# Mutations in a minibinder against a DUF192 domain-containing protein

Target, a DUF192 domain-containing protein from Candidatus Woesearchaeota archaeon: MELRCNNRIISDDVKLCNGASKIKGLMFSGKLKDNEGLILSNSSSIHMLFVFQKIDVVWLNKNKIVIDKKEDVKPFSLLIKPKVKADYVIELPPGKAKLFKSGNKVYFR

Starting binder, the first reference: HEERERVRRFKELLIRGIDSFLKFIDIYLEEHGDDDEEIARNVRKAEEELKKIKRIIENDDLSLEELRKIYKELGKIAMAVLMKIYVKLFEEN

Backbone model:
């Protein structure tokens, strides 16, 4: 699926995760390609357990508005939390979070 | 020597993963260890299993094939623990 923000396609091969795939996230996965990413529904904090790549993170509220972001989250990082509880977590290749600002509306189906 | 270097690097990666997971378990037990007795018991069992696996990696002469089996086993342990505690740590916070 496509992930859009500010009238731009940010990534065109993003997966929405809401079950076991949400919990697994990027554990034991290969490096995300530039057009790939994950959206974790009903999730706020993240883990990087057995995640062997750096990622960028964007947090959304229930209305899919950007409320926080973090660049260059390191492999094996423990519990990474947004400033306020989020309803969606977007995991992207390094460099992508800079395309988002707090208050931006994000679109995905 | 190339294979030995790959074994060494793989061991280091697995040990980093285990150490990080043990810290994660410590955080969970400190903050939520009294919330559900059955979950805490299962998490402590996983902690002990991780410590045993770490000792095996540190002390045994292991092949790449044996390390891949450990890697798969670590994945199963991680998923079992995370499935029990995900709501508390990642949905609510």
């Amino acid at each position: 699926m496509e992930l859009r923000c500010n009238n731009r396609i940010i990534s065109d091969d993003v997966k929405l995760c809401n079950g076991a795939s949400k919990i697994k996230g990027l554990m034991f996965s290969g490096k995300l390609k530039d057009n790939e990413g994950l959206i974790l529904s009903n999730s706020s904090s993240i883990h990087m357990l057995f995640v062997f790549q750096k990622i960028d993170v964007v947090w959304l509220n229930k209305n899919k508005i950007v409320i926080d972001k973090k660049e260059d989250v390191k492999p094996f990082s423990l519990l990474i939390k947004p400033k306020v509880k989020a309803d969606y977590v977007i995991e992207l290749p390094p460099g992508k979070a800079k395309l988002f600002k707090s208050g931006n509306k994000v679109y995905f189906r | 020597h190339e294979e030995r270097e790959r074994v060494r690097r793989f061991k280091e990666l697995l040990i980093r993963g285990i150490d990080s997971f043990l810290k994660f378990i410590d955080i969970y037990l400190e903050e939520h260890g009294d919330d559900d007795e059955e979950i805490a018991r299962n998490v402590r069992k996983a902690e002990e299993e991780l410590k045993k696996i770490k000792r095996i990696i540190e002390n045994d002469d292991l092949s790449l094939e044996e390390l891949r089996k450990i890697y798969k086993e670590l994945g199963k342990i991680a998923m079992a623990v995370l499935m029990k505690i995900y709501v508390k740590l990642f949905e609510e916070n």

All structures and binding outcomes here are predictions, not measurements.

## Trial 1: Leu82→Tyr

Leu82→Tyr is predicted to destabilize the complex severely. In the reference, this leucine on binder helix 3 lies against target Ile23, Met27 and His47. The variant cannot be placed reliably, perhaps because the site has no room for a rigid phenol ring.

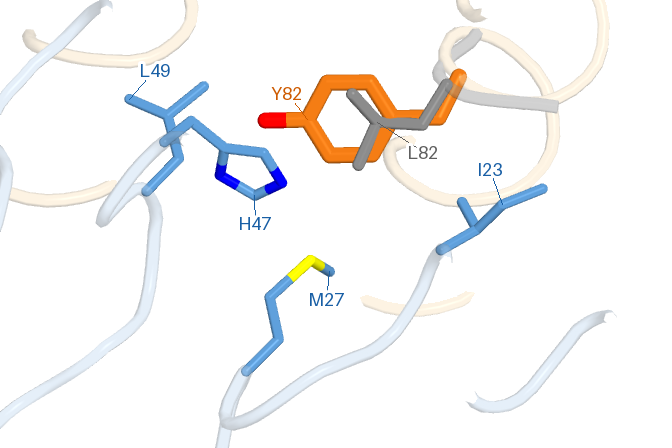
Leu82→Tyr, with the old side chain in gray, the new one in orange, and target Ile23, Met27, His47 and Leu49 in blue. Throughout, dashed lines are the polar contacts of just the one model drawn; some don't hold up in repeat predictions, and the text doesn't count them.

## Trial 2: Phe90→Trp

Following Phe90→Trp, the binder is expected to bind much less tightly. Late in helix 3, binder Phe90 rests its ring on target Ser45, Ile46, His47 and Leu79, while its backbone hydrogen-bonds to target Ser43, Ser44 and Ser45. No dependable pose emerges with tryptophan, whose larger ring may push that backbone out of register.

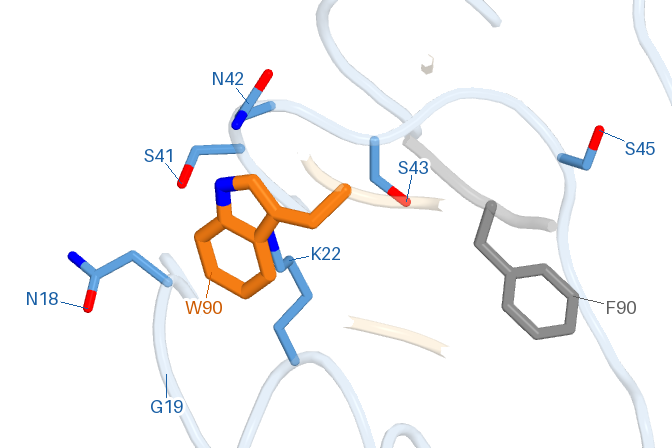
Phe90→Trp, overlaid on the reference pose, near target Lys22, Asn42, Ser43 and Ser45.

## Trial 3: Met83→Glu

Under Met83→Glu, predicted binding is essentially unaffected. Both side chains reach from helix 3 to target Ile23, suggesting that glutamate's methylene groups suffice for this contact. Binder Phe24 also meets target Leu78, but the mutation is not retained.

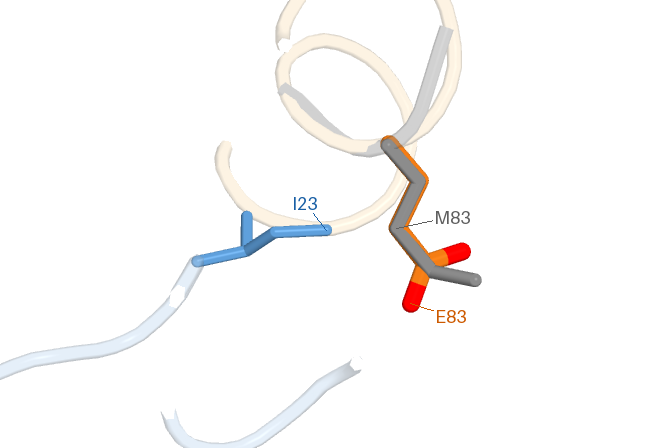
Met83→Glu beside target Ile23.

## Trial 4: Arg16→Gly, Phe21→Asn and Phe24→Tyr

If the binder takes on Arg16→Gly, Phe21→Asn and Phe24→Tyr, its modelled engagement is greatly impaired. On helix 1 of the reference, Arg16 leans on target Phe76, and both phenylalanines cover target Leu49. The variant's placement is uncertain. Lost hydrophobic cover or a helix loosened by glycine could be responsible, but the effects cannot be separated.

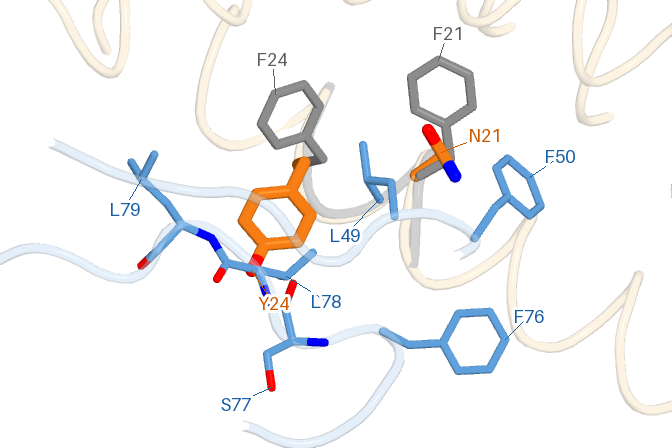
Phe21→Asn and Phe24→Tyr, overlaid on the reference pose, near target Leu49, Phe50, Phe76 and Leu78.

## Trial 5: Leu13→Met, Met79→Asn and Phe90→Thr

The variant with Leu13→Met, Met79→Asn and Phe90→Thr loses much of its predicted affinity. In the reference, Leu13 on helix 1 contacts target Phe52 and Phe76, and Met79 on helix 3 contacts target Ile23 and Lys24. No reliable complex results, plausibly because smaller polar residues at binder positions 79 and 90 leave nonpolar surface uncovered.

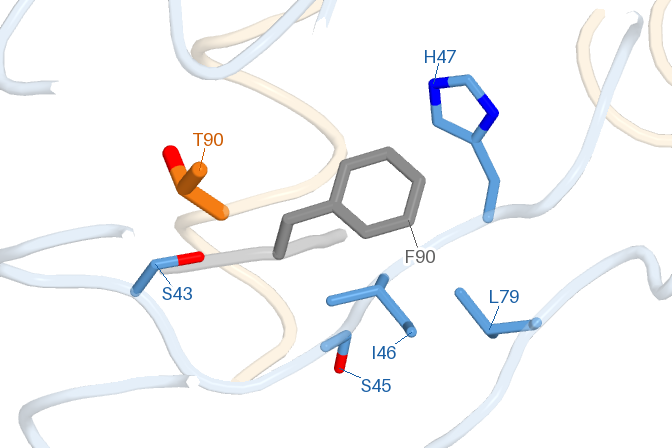
Phe90→Thr among target Ser43, Ser45, Ile46, His47 and Leu79.

## Trial 6: Leu89→Met

Leu89→Met leaves the computed stability of the complex about unchanged. Either residue at this helix 3 position only grazes target Ser45 and Leu79, which may explain the tolerance. Binder Met79 picks up target Met27 without evident benefit, and the reference stands.

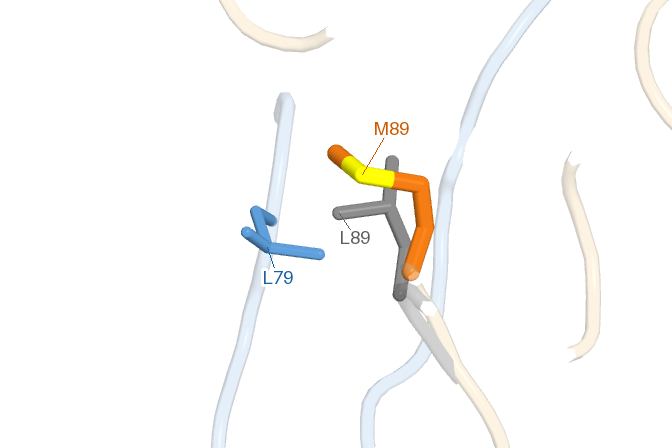
Leu89→Met beside target Leu79.

## Trial 7: Gly17→Val

Following Gly17→Val, the binder is predicted to bind about as tightly as the reference. Glycine on helix 1 scarcely reaches the target, whereas valine meets target Phe50, Phe52 and Phe76. Binder Tyr71 and Met79 also gain packing, but binder Ser20 loses its hydrogen bond to the target Phe76 backbone. These changes may cancel, and valine is not kept.

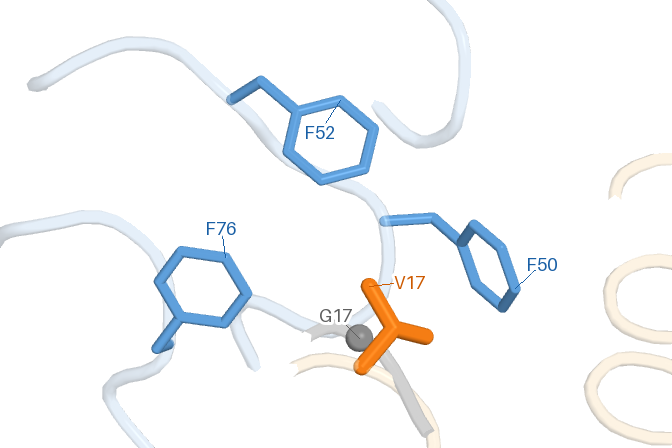
Gly17→Val facing target Phe50, Phe52 and Phe76.

## Trial 8: Phe24→Gln, Phe90→Ile and Glu92→Arg

Under Phe24→Gln, Phe90→Ile and Glu92→Arg, computed binding is far worse. The variant has no well-defined pose. Binder Glu92, in the terminal loop, merely brushes target Lys85, so removing the rings that face target Leu49 and His47 seems the likelier cause, although no mutation is isolated.

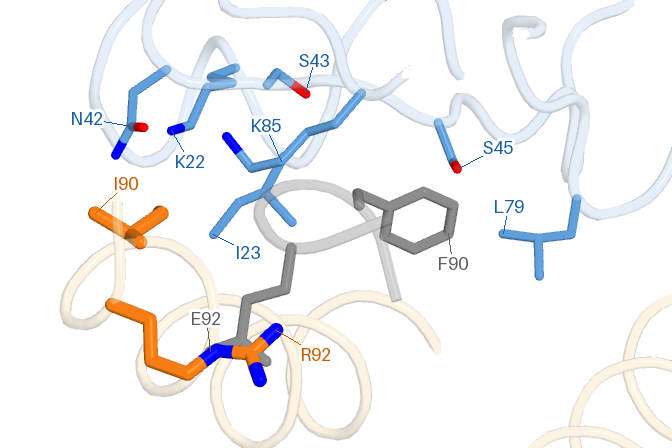
Phe90→Ile and Glu92→Arg, overlaid on the reference pose, near target Ser43, Ser45, Leu79 and Lys85.

## Trial 9: Leu82→Lys

If the binder takes on Leu82→Lys, its engagement is expected to be severely impaired. Lysine would bring a charge against target Ile23 and Met27, and no trustworthy pose is found. Together with the tyrosine result, this suggests that the site prefers a compact, wholly nonpolar side chain.

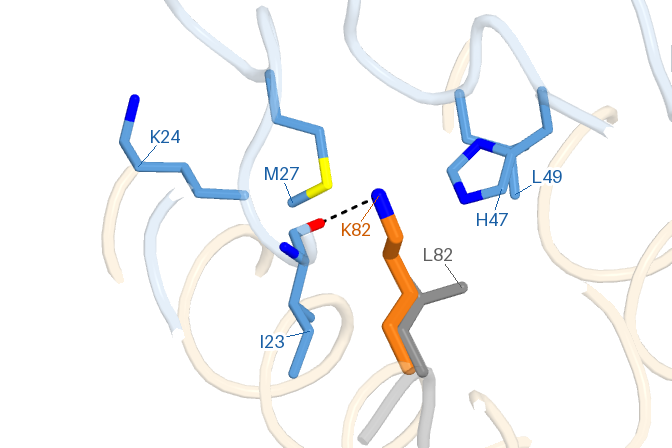
Leu82→Lys among target Ile23, Lys24, Met27, His47 and Leu49.

## Trial 10: Arg16→Trp, Met79→Ile and Leu89→Ile

The variant with Arg16→Trp, Met79→Ile and Leu89→Ile suffers a large loss of predicted affinity. Its geometry is too uncertain to assign contacts. Tryptophan might crowd target Phe76, or the β-branched isoleucines might strain helix 3 and its fit against target Ile23 and Lys24.

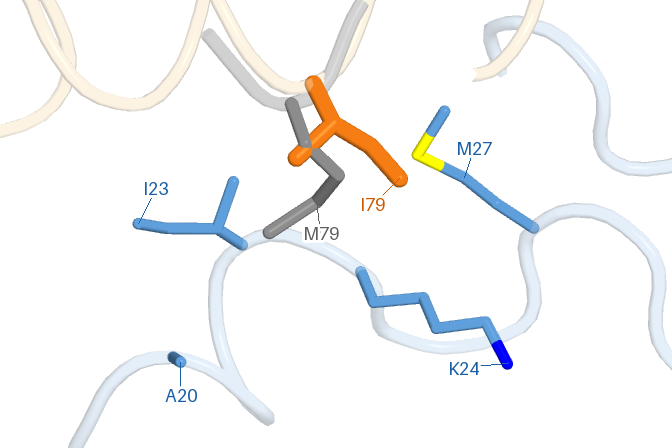
Met79→Ile beside target Ala20, Ile23, Lys24 and Met27.

## Trial 11: Glu91→Gln

Glu91→Gln leaves the modelled complex about as stable as before. At the end of helix 3, a salt bridge to target Lys22 becomes a hydrogen bond, and contact with target Asn42 persists without its hydrogen bond. Binder Tyr71 gains a hydrogen bond to the target Phe28 backbone. The charge appears dispensable, and the starting binder remains the reference.

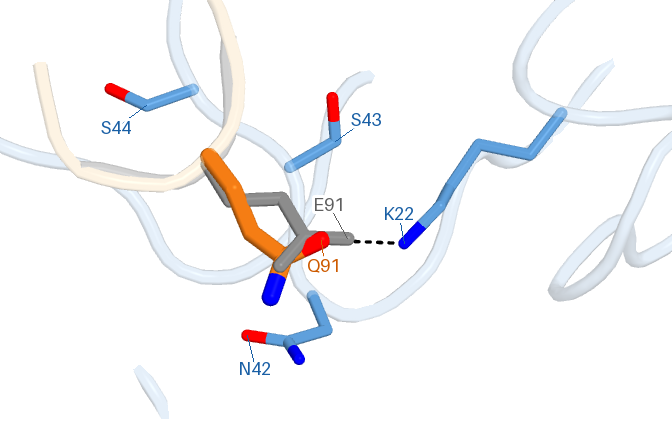
Glu91→Gln near target Lys22, Asn42, Ser43 and Ser44.

## Trial 12: Glu66→Asp, Gly75→Leu and Met83→Glu

Following Glu66→Asp, Gly75→Leu and Met83→Glu, the binder is predicted to bind more tightly, and all three helix 3 mutations enter the reference. Where glycine hardly reaches target Phe28, Leu75 nestles against target Lys24, Met27 and Phe28. Binder Ala78 and Met79 now meet target Met27, and Met79 also reaches target Ala20, although binder Tyr71 leaves target Phe52.

Binder position 66 makes no lasting contact with either residue, and Met83→Glu alone is neutral. Leucine filling a hydrophobic gap and steadying the helix is therefore a plausible explanation, though it is not tested alone.

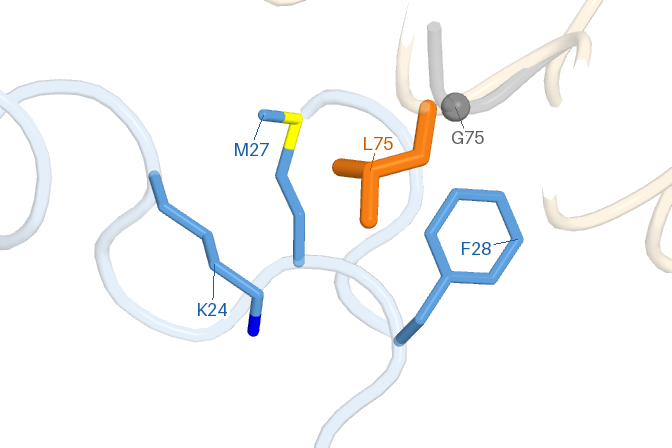
Gly75→Leu facing target Lys24, Met27 and Phe28.

## Trial 13: Tyr71→Ser

Under Tyr71→Ser, predicted binding is better, and the variant becomes the reference. Serine keeps the contact with target Phe28, which binder Leu74 now also touches. Removing the bulky ring may let this part of helix 3 settle around the target phenylalanine.

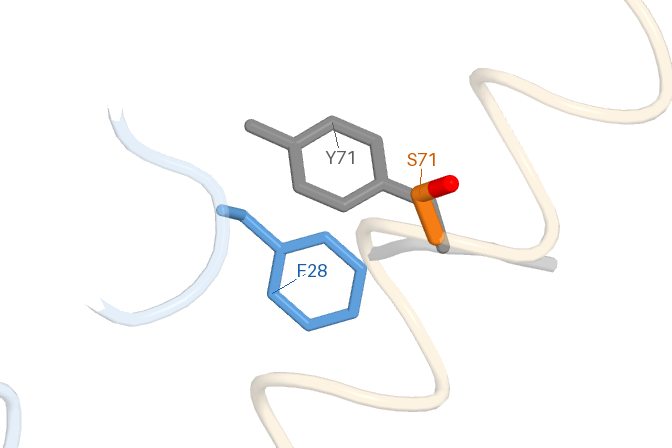
Tyr71→Ser beside target Phe28.

## Trial 14: Ser20→Met, Phe21→His and Glu92→Ser

If the binder takes on Ser20→Met, Phe21→His and Glu92→Ser, its computed engagement is sharply impaired. Binder position 20 trades its hydrogen bond for packing on target Leu49, Phe76 and Leu78. His21 keeps target Leu49, but binder positions 18 and 21 both lose target Phe50, which they touch in the current reference.

Binder Ser92 adds hydrogen bonds to target Ser43, Lys85 and Ala86, while binder Asn93 loses one to target Ser44. The new contacts apparently fail to make up for those displaced.

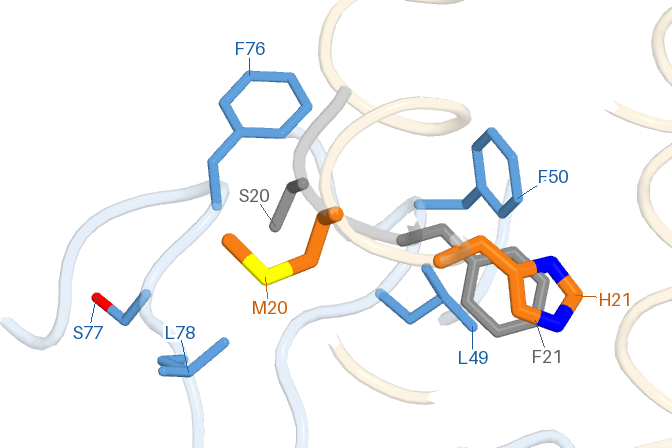
Ser20→Met and Phe21→His near target Leu49, Phe50, Phe76 and Leu78.

## Trial 15: Phe21→Leu, Glu91→Phe and Asn93→Gln

The variant with Phe21→Leu, Glu91→Phe and Asn93→Gln loses a great deal of modelled affinity. Binder Leu21 gives up target Phe50 and only skims target Leu49, and binder Ser20 loses its hydrogen bond. Binder Phe91 lies against target Asn42, Ser43 and Lys85 but cannot form the salt bridge, while the terminal Gln93 releases target Ser44 and Ser45. Losses in both regions may contribute.

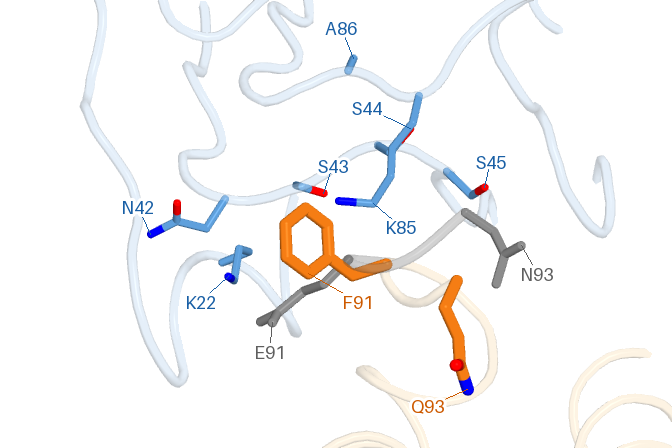
Glu91→Phe and Asn93→Gln near target Lys22, Asn42, Ser44, Ser45 and Lys85.

## Trial 16: Ile18→Val, Tyr86→Asn and Asn93→His

Together, Ile18→Val, Tyr86→Asn and Asn93→His strongly destabilize the predicted complex. Val18 on helix 1 still touches target Phe50. On helix 3, Tyr86 lies against target Lys22 and Ile23 and hydrogen-bonds to target Ser43, whereas the shorter asparagine makes no stable contact. Binder His93 also disengages, and binder Phe90 loses its backbone pairing with target Ser44 and Ser45, suggesting that the whole C-terminal anchor loosens.

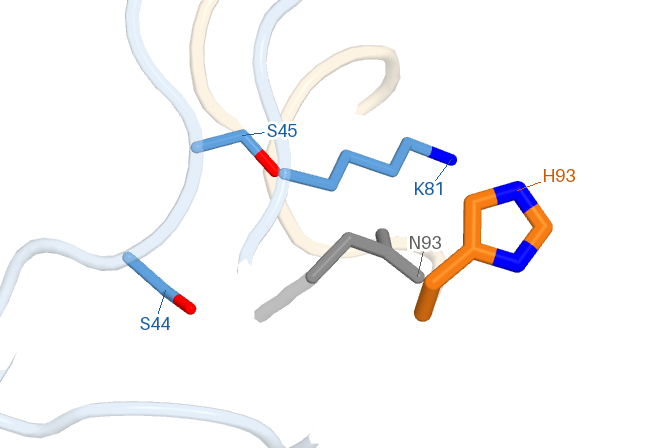
Asn93→His near target Ser44, Ser45 and Lys81.

## The final design and what the target favors

The best design is the reference from trial 13, which carries Glu66→Asp, Tyr71→Ser, Gly75→Leu and Met83→Glu and is predicted to bind far better than the starting binder.

Final sequence: HEERERVRRFKELLIRGIDSFLKFIDIYLEEHGDDDEEIARNVRKAEEELKKIKRIIENDDLSLEDLRKISKELLKIAMAVLEKIYVKLFEEN

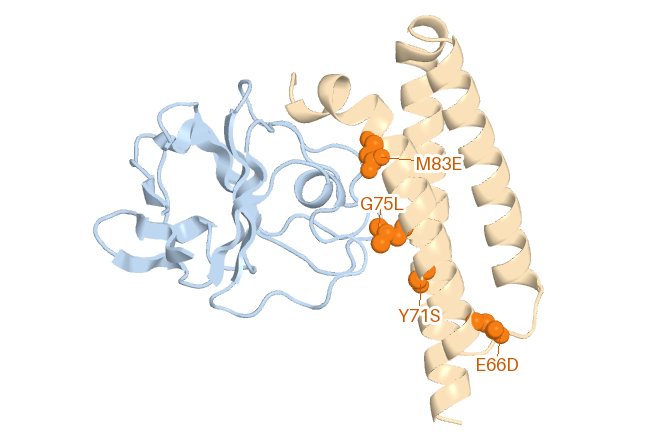
The final complex, with the target in pale blue, the binder in pale orange, and side chains that differ from the start as orange spheres.

The predictions favor a continuous nonpolar face on binder helix 3, with Leu75, Ala78, Met79 and Leu82 covering target Ile23, Lys24, Met27 and Phe28. In that setting, serine suits binder position 71 better than tyrosine. They also favor keeping binder Tyr86, Phe90 and Asn93 against the target loop from Ser43 to His47. On helix 1, combined mutations point to binder Phe21 and Phe24 over target Leu49, and to a small hydrogen-bonding residue at position 20.

Binder positions 17, 83, 89 and 91 accept valine, glutamate, methionine and glutamine, respectively, with little predicted effect. The predictions disfavor tyrosine or lysine at position 82, tryptophan at position 90, and combinations that remove the aromatic residues at 21, 24, 86 or 90, even when new contacts form elsewhere.